# Antibody Fv recognition of a Trichoderma cyanovirin-N domain

The target was a cyanovirin-N domain-containing protein from Trichoderma: MAFSQTAQDFRLDGSLLVATVATEAGDWVESVLDINEYIGNNDGFFEFGGSGIFDSVDVESWRLEGPLLITSLYRLDGSLAEEQVINLDDYIGNQDGVLVFNY

The starting design was an antibody Fv: VH: QVQLVQSGAELKKPGSSVKVSCKASGYSSTNAWFNWVKQAPGQGLEWIGRIHSVADYKHYNQDFKDKATLTVDKSTNTAYMELSSLRSEDTAVYYCARRFNNQLIDWGQGTLVTVSS VL: DIQMTQSPSTLSASVGDRVTITCKASENIRIYVSWYQQKPGKAPKLLIYGAYDLRTGVPSRFSGSGSGTDFTLTISSLQPDDFATYYCGQRRPPNQTFGQGTKVEVK

Folding the sequences together gives this model.
Amino acid sequence: MAFSQTAQDFRLDGSLLVATVATEAGDWVESVLDINEYIGNNDGFFEFGGSGIFDSVDVESWRLEGPLLITSLYRLDGSLAEEQVINLDDYIGNQDGVLVFNY
Amino acid sequence: QVQLVQSGAELKKPGSSVKVSCKASGYSSTNAWFNWVKQAPGQGLEWIGRIHSVADYKHYNQDFKDKATLTVDKSTNTAYMELSSLRSEDTAVYYCARRFNNQLIDWGQGTLVTVSS
Amino acid sequence: DIQMTQSPSTLSASVGDRVTITCKASENIRIYVSWYQQKPGKAPKLLIYGAYDLRTGVPSRFSGSGSGTDFTLTISSLQPDDFATYYCGQRRPPNQTFGQGTKVEVK
């Protein structure tokens, strides 16, 4: 389930996705998901099922545009790859007020 | 290819301080995180902390928060570690390292700091 | 902090032997373990990351296994170049910690 449909004020804080999300009871609570636990860097491309992506992001390009996560990634050789984009709504849902990564 | 080149060996007296540098080089901006590791003579590895080259992120091992100060010069891609109030227990080789996907993939050559009277 | 306990501390082996080094984490760290090789006077060198994955250029005689808290580095047939000290390391936020090291001595 796409998290952005039941979330507001979602943002990045370092590697953390922080959002106010709806519970099944209708309350709004803060939930935090550490993207660094679920996504790595495959030599300049997002690596789903990996980890540690934040070690090698270009911090100035690391951002959200709506549910889209956007960044340039450093390759193993130190070169900077072109910006990559993923839609976090394809991977992150809201389970009763808790952001959950599904890969 | 990313390379980390550290400043040379230091001989220091107890009570003084030392500042070790680590310059990252390659064709693009180097590692956004610099990690520092201590290895005392005949001992294993102790992680000191890490610093981000662009954002003001610093994380210290609790055991080193009162000993080490990490800084970075973004314009030269150089990280610095300053050790204060040096004691004989601070004698060690100090490494800087680049982390990638939670792994320390590139290491500097090490800087020997010797503290003796 | 997550403590990493390596065993053995020292291991004597002959060329051709199968060498096994173990590392135990004080908490579940899933697969977030690395193995490093260090020769005297040199910086550590990453061999294995993510518990299983060999870094490019590392000989296939090196392998890693385990998940959760128990991890193993195996050298299937020890070569003269493998005489070194080996460390496990973990980085599950916020800390980076290392095992005490295992010195592999050629008999």

All structures and binding effects here came from computation, not experiment. Binder residues are marked HC (heavy chain) or LC (light chain), unmarked residues belong to the target, and numbering is sequential along each chain.

The starting design sat mainly on its heavy chain. CDR-H3 lay against Asn41, Ser51, Asp55, Ser56, Arg75 and Leu76. CDR-H1 reached Phe54, Asp55, Ser79 and Leu80, while CDR-H2 covered Phe54, Val59 and Glu60. CDR-L1 touched Glu37 and Ser51.

## 1. LC Y52D/R92E

With LC Y52D/R92E, the predicted result was essentially unchanged binding, so the starting design stayed. Neither original residue had a steady target contact. LC Glu92 in CDR-L3 placed a negative charge near Glu37, while LC Arg91 gained a hydrogen bond to Ser51, perhaps offsetting the repulsion.

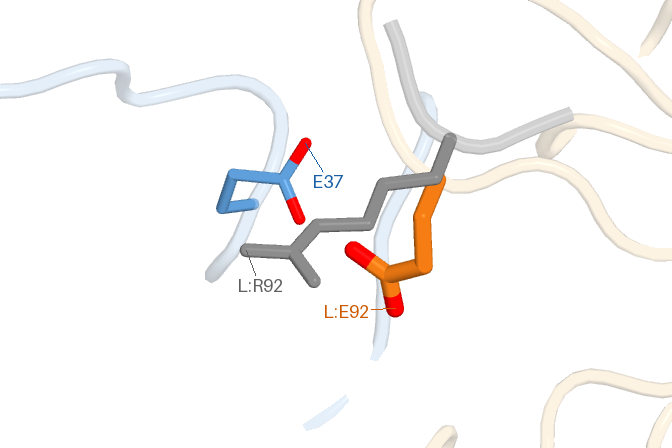
LC R92E near Glu37, with the old side chain gray, the new one orange and target residues blue. Dashes in these pictures mark polar contacts in a single prediction; the text follows the consensus of the predictions, so the two can differ.

## 2. HC S28F/Q103D

In the HC S28F/Q103D variant, predicted binding was weaker than in the best design so far. HC Ser28 in CDR-H1 had packed against Ser79 and hydrogen-bonded to the Leu80 backbone. Phenylalanine, bulky and lacking a hydroxyl, did neither, although HC Tyr27 gained contact with Gly78. HC position 103 remained uninvolved.

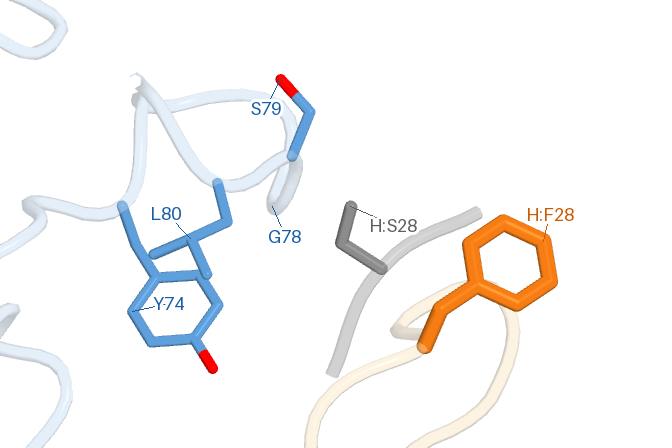
HC S28F with Tyr74, Gly78, Ser79 and Leu80.

## 3. HC H52D/Q103H and LC R92E

The computed verdict on HC H52D/Q103H with LC R92E was much worse. HC His52 in CDR-H2 had rested against Val59, while the other edited residues had no steady contacts. The variant could not be placed reliably, leaving the cause unresolved.

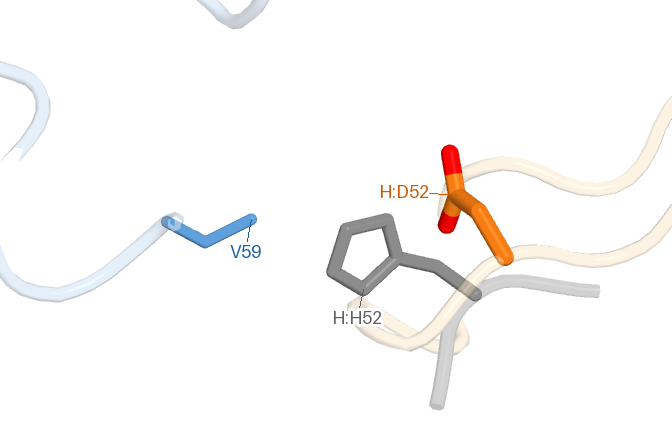
HC H52D beside Val59.

## 4. HC F100Q/N101L and LC Y32D

Introducing HC F100Q/N101L with LC Y32D sharply lowered predicted binding, and no dependable pose emerged. HC Phe100 had nestled among Asn41, Ser56, Arg75 and Leu76. HC Asn101 had hydrogen-bonded to the Asn41 backbone, which a leucine side chain cannot do. LC Tyr32 had engaged Glu37 and Ser51. Any of these losses could have mattered.

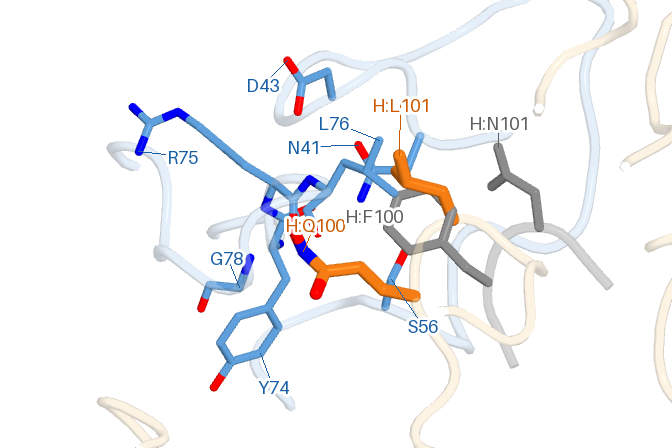
HC F100Q/N101L amid Asn41, Ser56, Arg75 and Leu76.

## 5. HC R98H/N101G

For HC R98H/N101G, modelled binding worsened greatly and the pose became uncertain. HC Arg98 in CDR-H3 had hydrogen-bonded to the Leu76 backbone, probably beyond histidine's reach. Glycine removed the side chain that HC Asn101 had presented to Asn41.

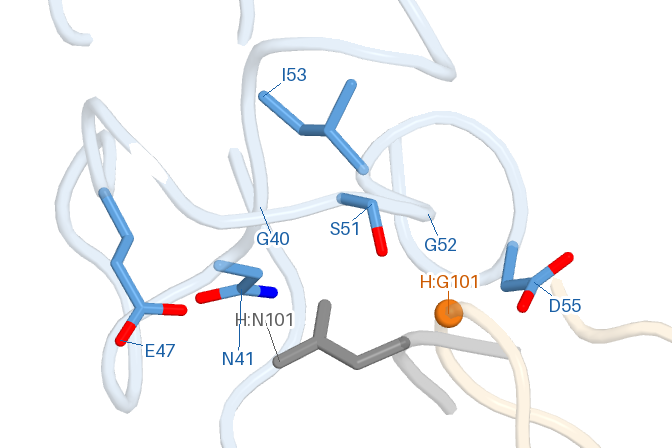
HC N101G laid onto the earlier pose, near Asn41, Ser51 and Asp55.

## 6. HC S28Y/N102W

Adopting HC S28Y/N102W brought a predicted loss of binding. HC Tyr28 still touched Ser79 but lost the Leu80 hydrogen bond. HC Trp102 in CDR-H3 spread over Asn36, Glu37, Ser51 and Gly52 and kept a backbone bond to Asp55, but surrendered asparagine's bond to Ser51. Broader packing apparently did not repay the lost polar contacts.

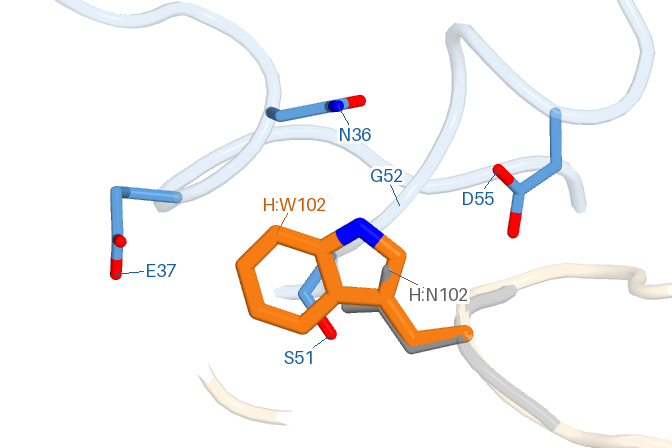
HC N102W with Asn36, Glu37, Ser51, Gly52 and Asp55.

## 7. HC R98L and LC R91Q

The HC R98L plus LC R91Q variant was predicted to bind far more weakly than the best design so far, and lacked a credible pose. Leucine could not supply the side-chain hydrogen bond of HC Arg98 to Leu76. LC Arg91 had only grazed Asn36, making the heavy-chain edit the likelier cause.

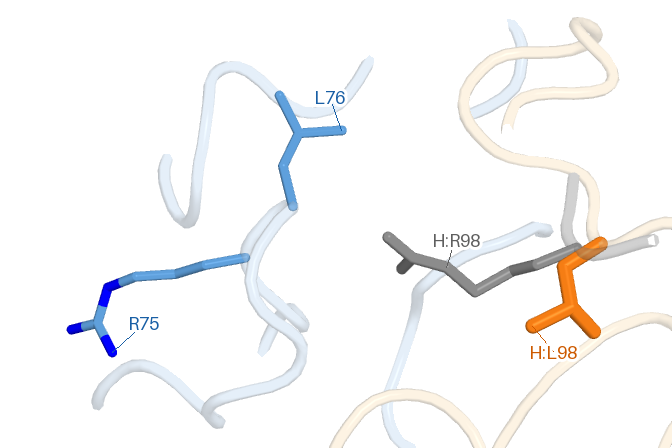
HC R98L beside Arg75 and Leu76.

## 8. HC W33P/L104F and LC R92E

In a word, the prediction for HC W33P/L104F with LC R92E was better, and these edits were carried forward. HC Trp33 in CDR-H1 had hydrogen-bonded to the Phe54 backbone and packed against Phe54 and Asp55. Proline kept only the Asp55 contact. However, HC His52 now reached Phe54, HC Tyr57 reached Val59, and HC Asn31 reached Glu60. The smaller residue may have let its neighbors settle closer, though the other edits, which made no steady contacts, could have contributed.

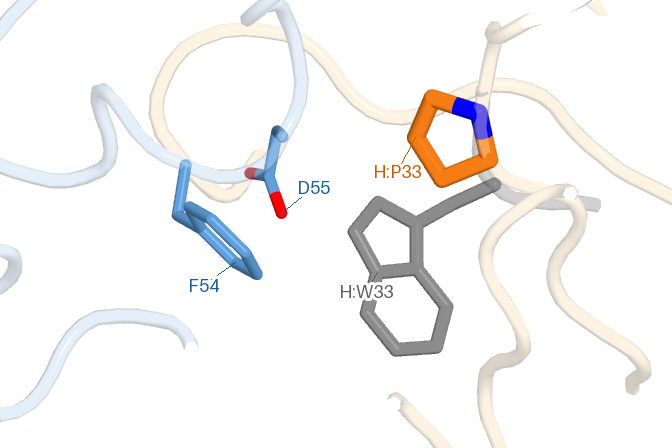
HC W33P beside Phe54 and Asp55.

## 9. HC S28R/R99Y

Introducing HC S28R/R99Y cut predicted binding steeply, leaving no trustworthy placement. HC Ser28 had been engaging Gly78, Ser79 and Leu80, where a long arginine might fit poorly. HC Arg99 in CDR-H3 had formed a salt bridge with Asp55, which uncharged tyrosine could not maintain.

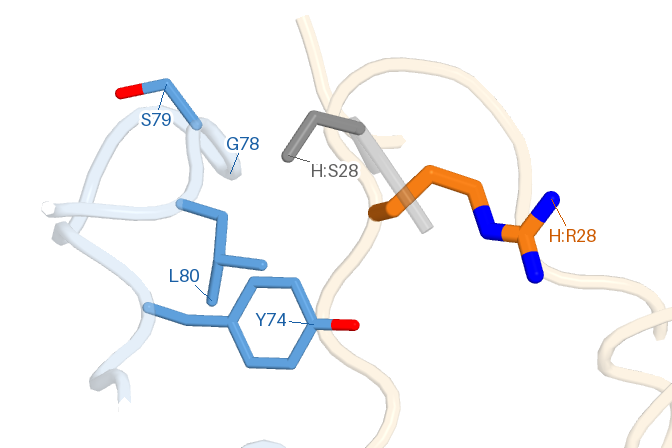
HC S28R laid onto the earlier pose, near Gly78, Ser79 and Leu80.

## 10. HC H52D and LC I31E

For HC H52D with LC I31E, computed binding improved, giving a new best design so far. HC Asp52 kept the Val59 contact but gave up histidine's packing and hydrogen bond at Phe54. HC Arg50 took over both roles, while HC Pro33 lost touch with Asp55. LC position 31 had no steady contact before or after. Since H52D also appeared in design 3, its effect seemed to depend on the accompanying residues.

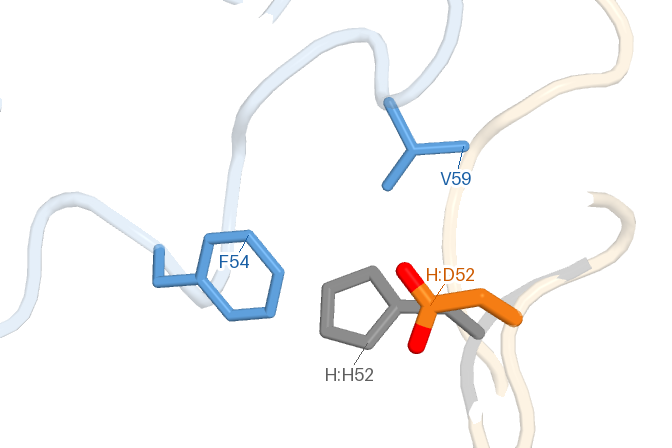
HC H52D with Phe54 and Val59.

## 11. HC T30M/F100L

With HC T30M/F100L, the predicted result was a severe loss of binding and an unresolved pose. HC Thr30 had merely brushed Tyr74, whereas HC Phe100 had lain between Asn41, Ser56, Arg75 and Leu76. Together with design 4, this suggested a need for the broad aromatic ring, although neither design isolated it.

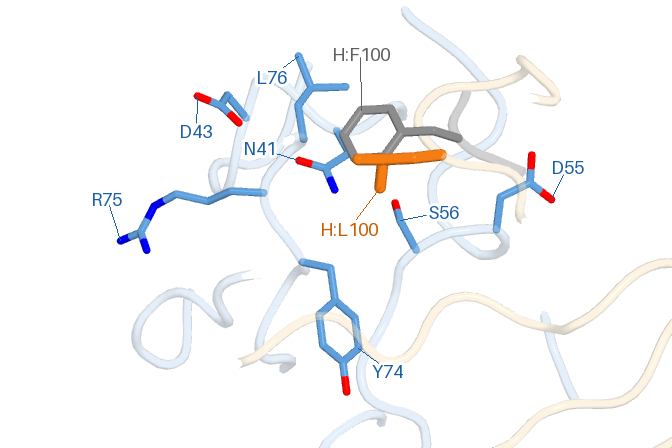
HC F100L laid onto the earlier pose, among Asn41, Ser56, Arg75 and Leu76.

## 12. LC V33L/R55G

In the LC V33L/R55G variant, predicted binding was stronger than in the best design so far, and both edits were retained. Neither position, in CDR-L1 and CDR-L2 respectively, steadily touched the target before or after, and HC Arg50 lost a salt bridge with Asp55. The contacts did not explain the gain.

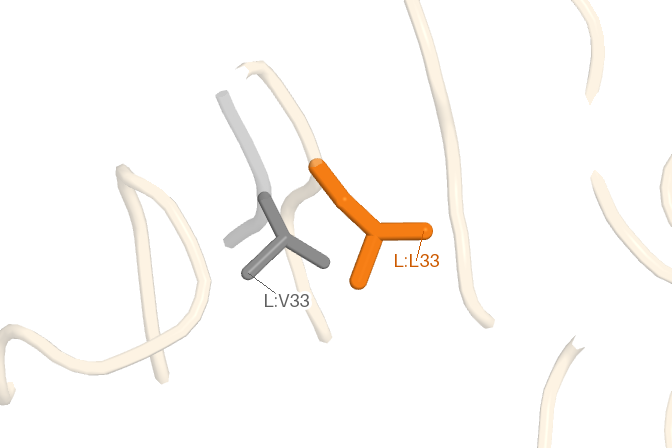
LC V33L, with no target residue close enough to be drawn.

## 13. HC Y27D and LC P93Q

The prediction for HC Y27D with LC P93Q was far worse, with no convincing pose. HC Tyr27 had lain against Tyr74 and Gly78. Aspartate removed that aromatic surface and may have been repelled by Asp77. LC Pro93 had scarcely met Asp34, but could have shaped CDR-L3.

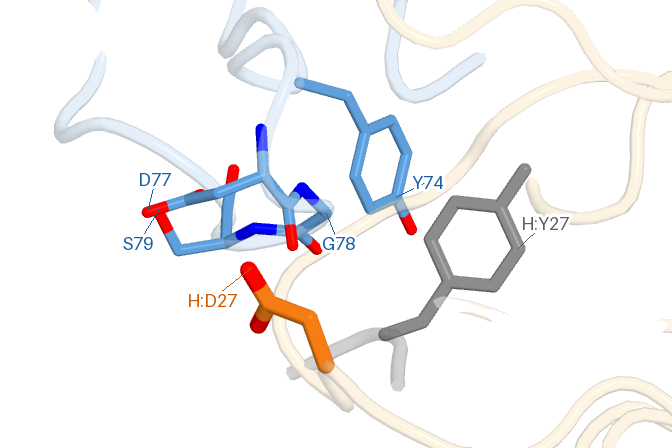
HC Y27D laid onto the earlier pose, near Tyr74, Asp77 and Gly78.

## 14. HC D52S/N101M/F104I

Introducing HC D52S/N101M/F104I greatly reduced expected binding and left the placement in doubt. HC Asp52 had touched Val59, while HC Phe104 had no steady contact. Methionine, like leucine and glycine earlier, lacked the amide with which HC Asn101 had bonded to Asn41, a plausible shared cause.

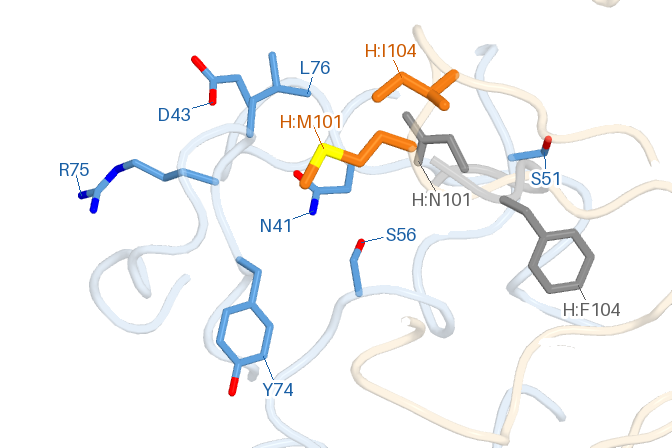
HC N101M/F104I with Asn41, Ser51, Ser56 and Leu76.

## 15. HC G26N/S28R

For HC G26N/S28R, modelled binding fell drastically and no reliable pose was found. HC Gly26 had skimmed Asp77 and Gly78, and HC Ser28 had hydrogen-bonded to the Gly78 and Leu80 backbones. Larger side chains may have obstructed this close approach.

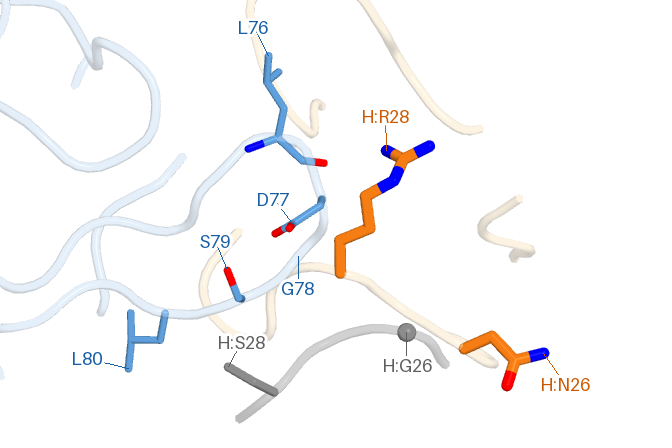
HC G26N/S28R laid onto the earlier pose, near Asp77, Gly78, Ser79 and Leu80.

## 16. HC Y27H/V54I

Adopting HC Y27H/V54I brought a large predicted loss of binding. HC Ile54 touched Glu60 just as valine had. HC His27, however, met Ser79 instead of Tyr74 and Gly78, and HC Ser28 lost its hold on Gly78, Ser79 and Leu80. LC Arg91 gained contact with Asp55, apparently too little to compensate for the disrupted CDR-H1.

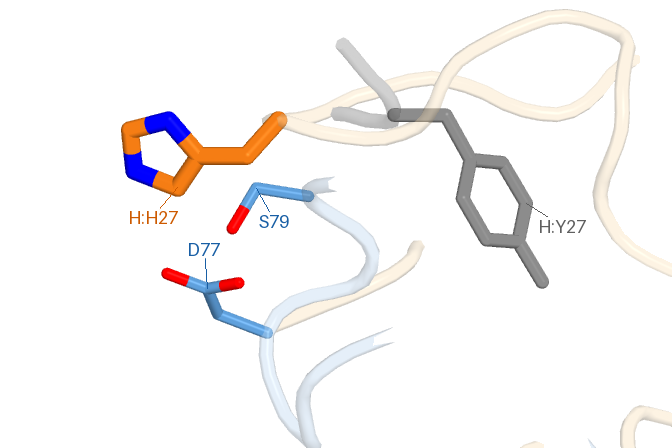
HC Y27H near Asp77 and Ser79, with the old binder laid onto the new pose.

## The resulting design

Design 12 was the best overall, with a confidently modelled interface and far better predicted binding than the start. It carried HC W33P/H52D/L104F and LC I31E/V33L/R55G/R92E.

Its sequence was: VH: QVQLVQSGAELKKPGSSVKVSCKASGYSSTNAPFNWVKQAPGQGLEWIGRIDSVADYKHYNQDFKDKATLTVDKSTNTAYMELSSLRSEDTAVYYCARRFNNQFIDWGQGTLVTVSS VL: DIQMTQSPSTLSASVGDRVTITCKASENIREYLSWYQQKPGKAPKLLIYGAYDLGTGVPSRFSGSGSGTDFTLTISSLQPDDFATYYCGQREPPNQTFGQGTKVEVK

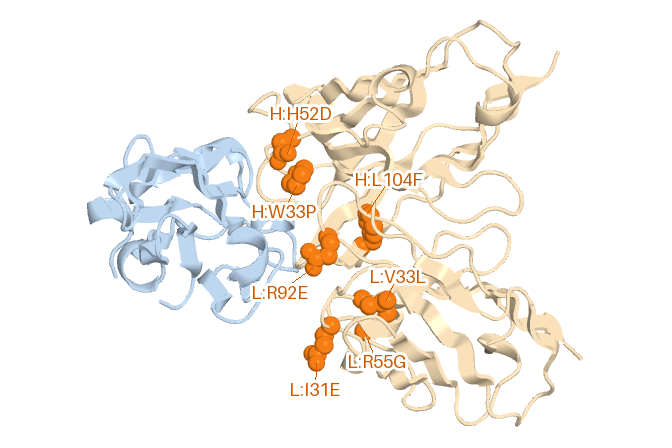
The final complex, with the target pale blue, the binder pale orange and changed side chains as orange spheres.

## What the target favored

The predictions favored a heavy-chain interface rich in hydrogen bonds to the target backbone, although every design combined edits, so individual preferences remained inferences. In CDR-H1, they favored aromatic HC Tyr27 against Tyr74 and Gly78, and small, polar HC Ser28 along Gly78 to Leu80. In CDR-H3, they favored long, basic HC Arg98 and Arg99 for the Arg75–Leu76 backbone and the Asp55 charge, aromatic HC Phe100 beside Leu76, and the amides of HC Asn101 and Asn102 for Asn41 and Ser51.

There was more latitude around Phe54 and Val59, where compact HC Pro33 and Asp52 were accepted while HC Arg50 and Tyr57 covered the surface. Several light-chain positions without steady contacts also tolerated change. The predictions argued against bulk at HC position 28, loss of the aromatic rings at HC 27 and 100, and replacement of the polar CDR-H3 contacts with nonpolar packing.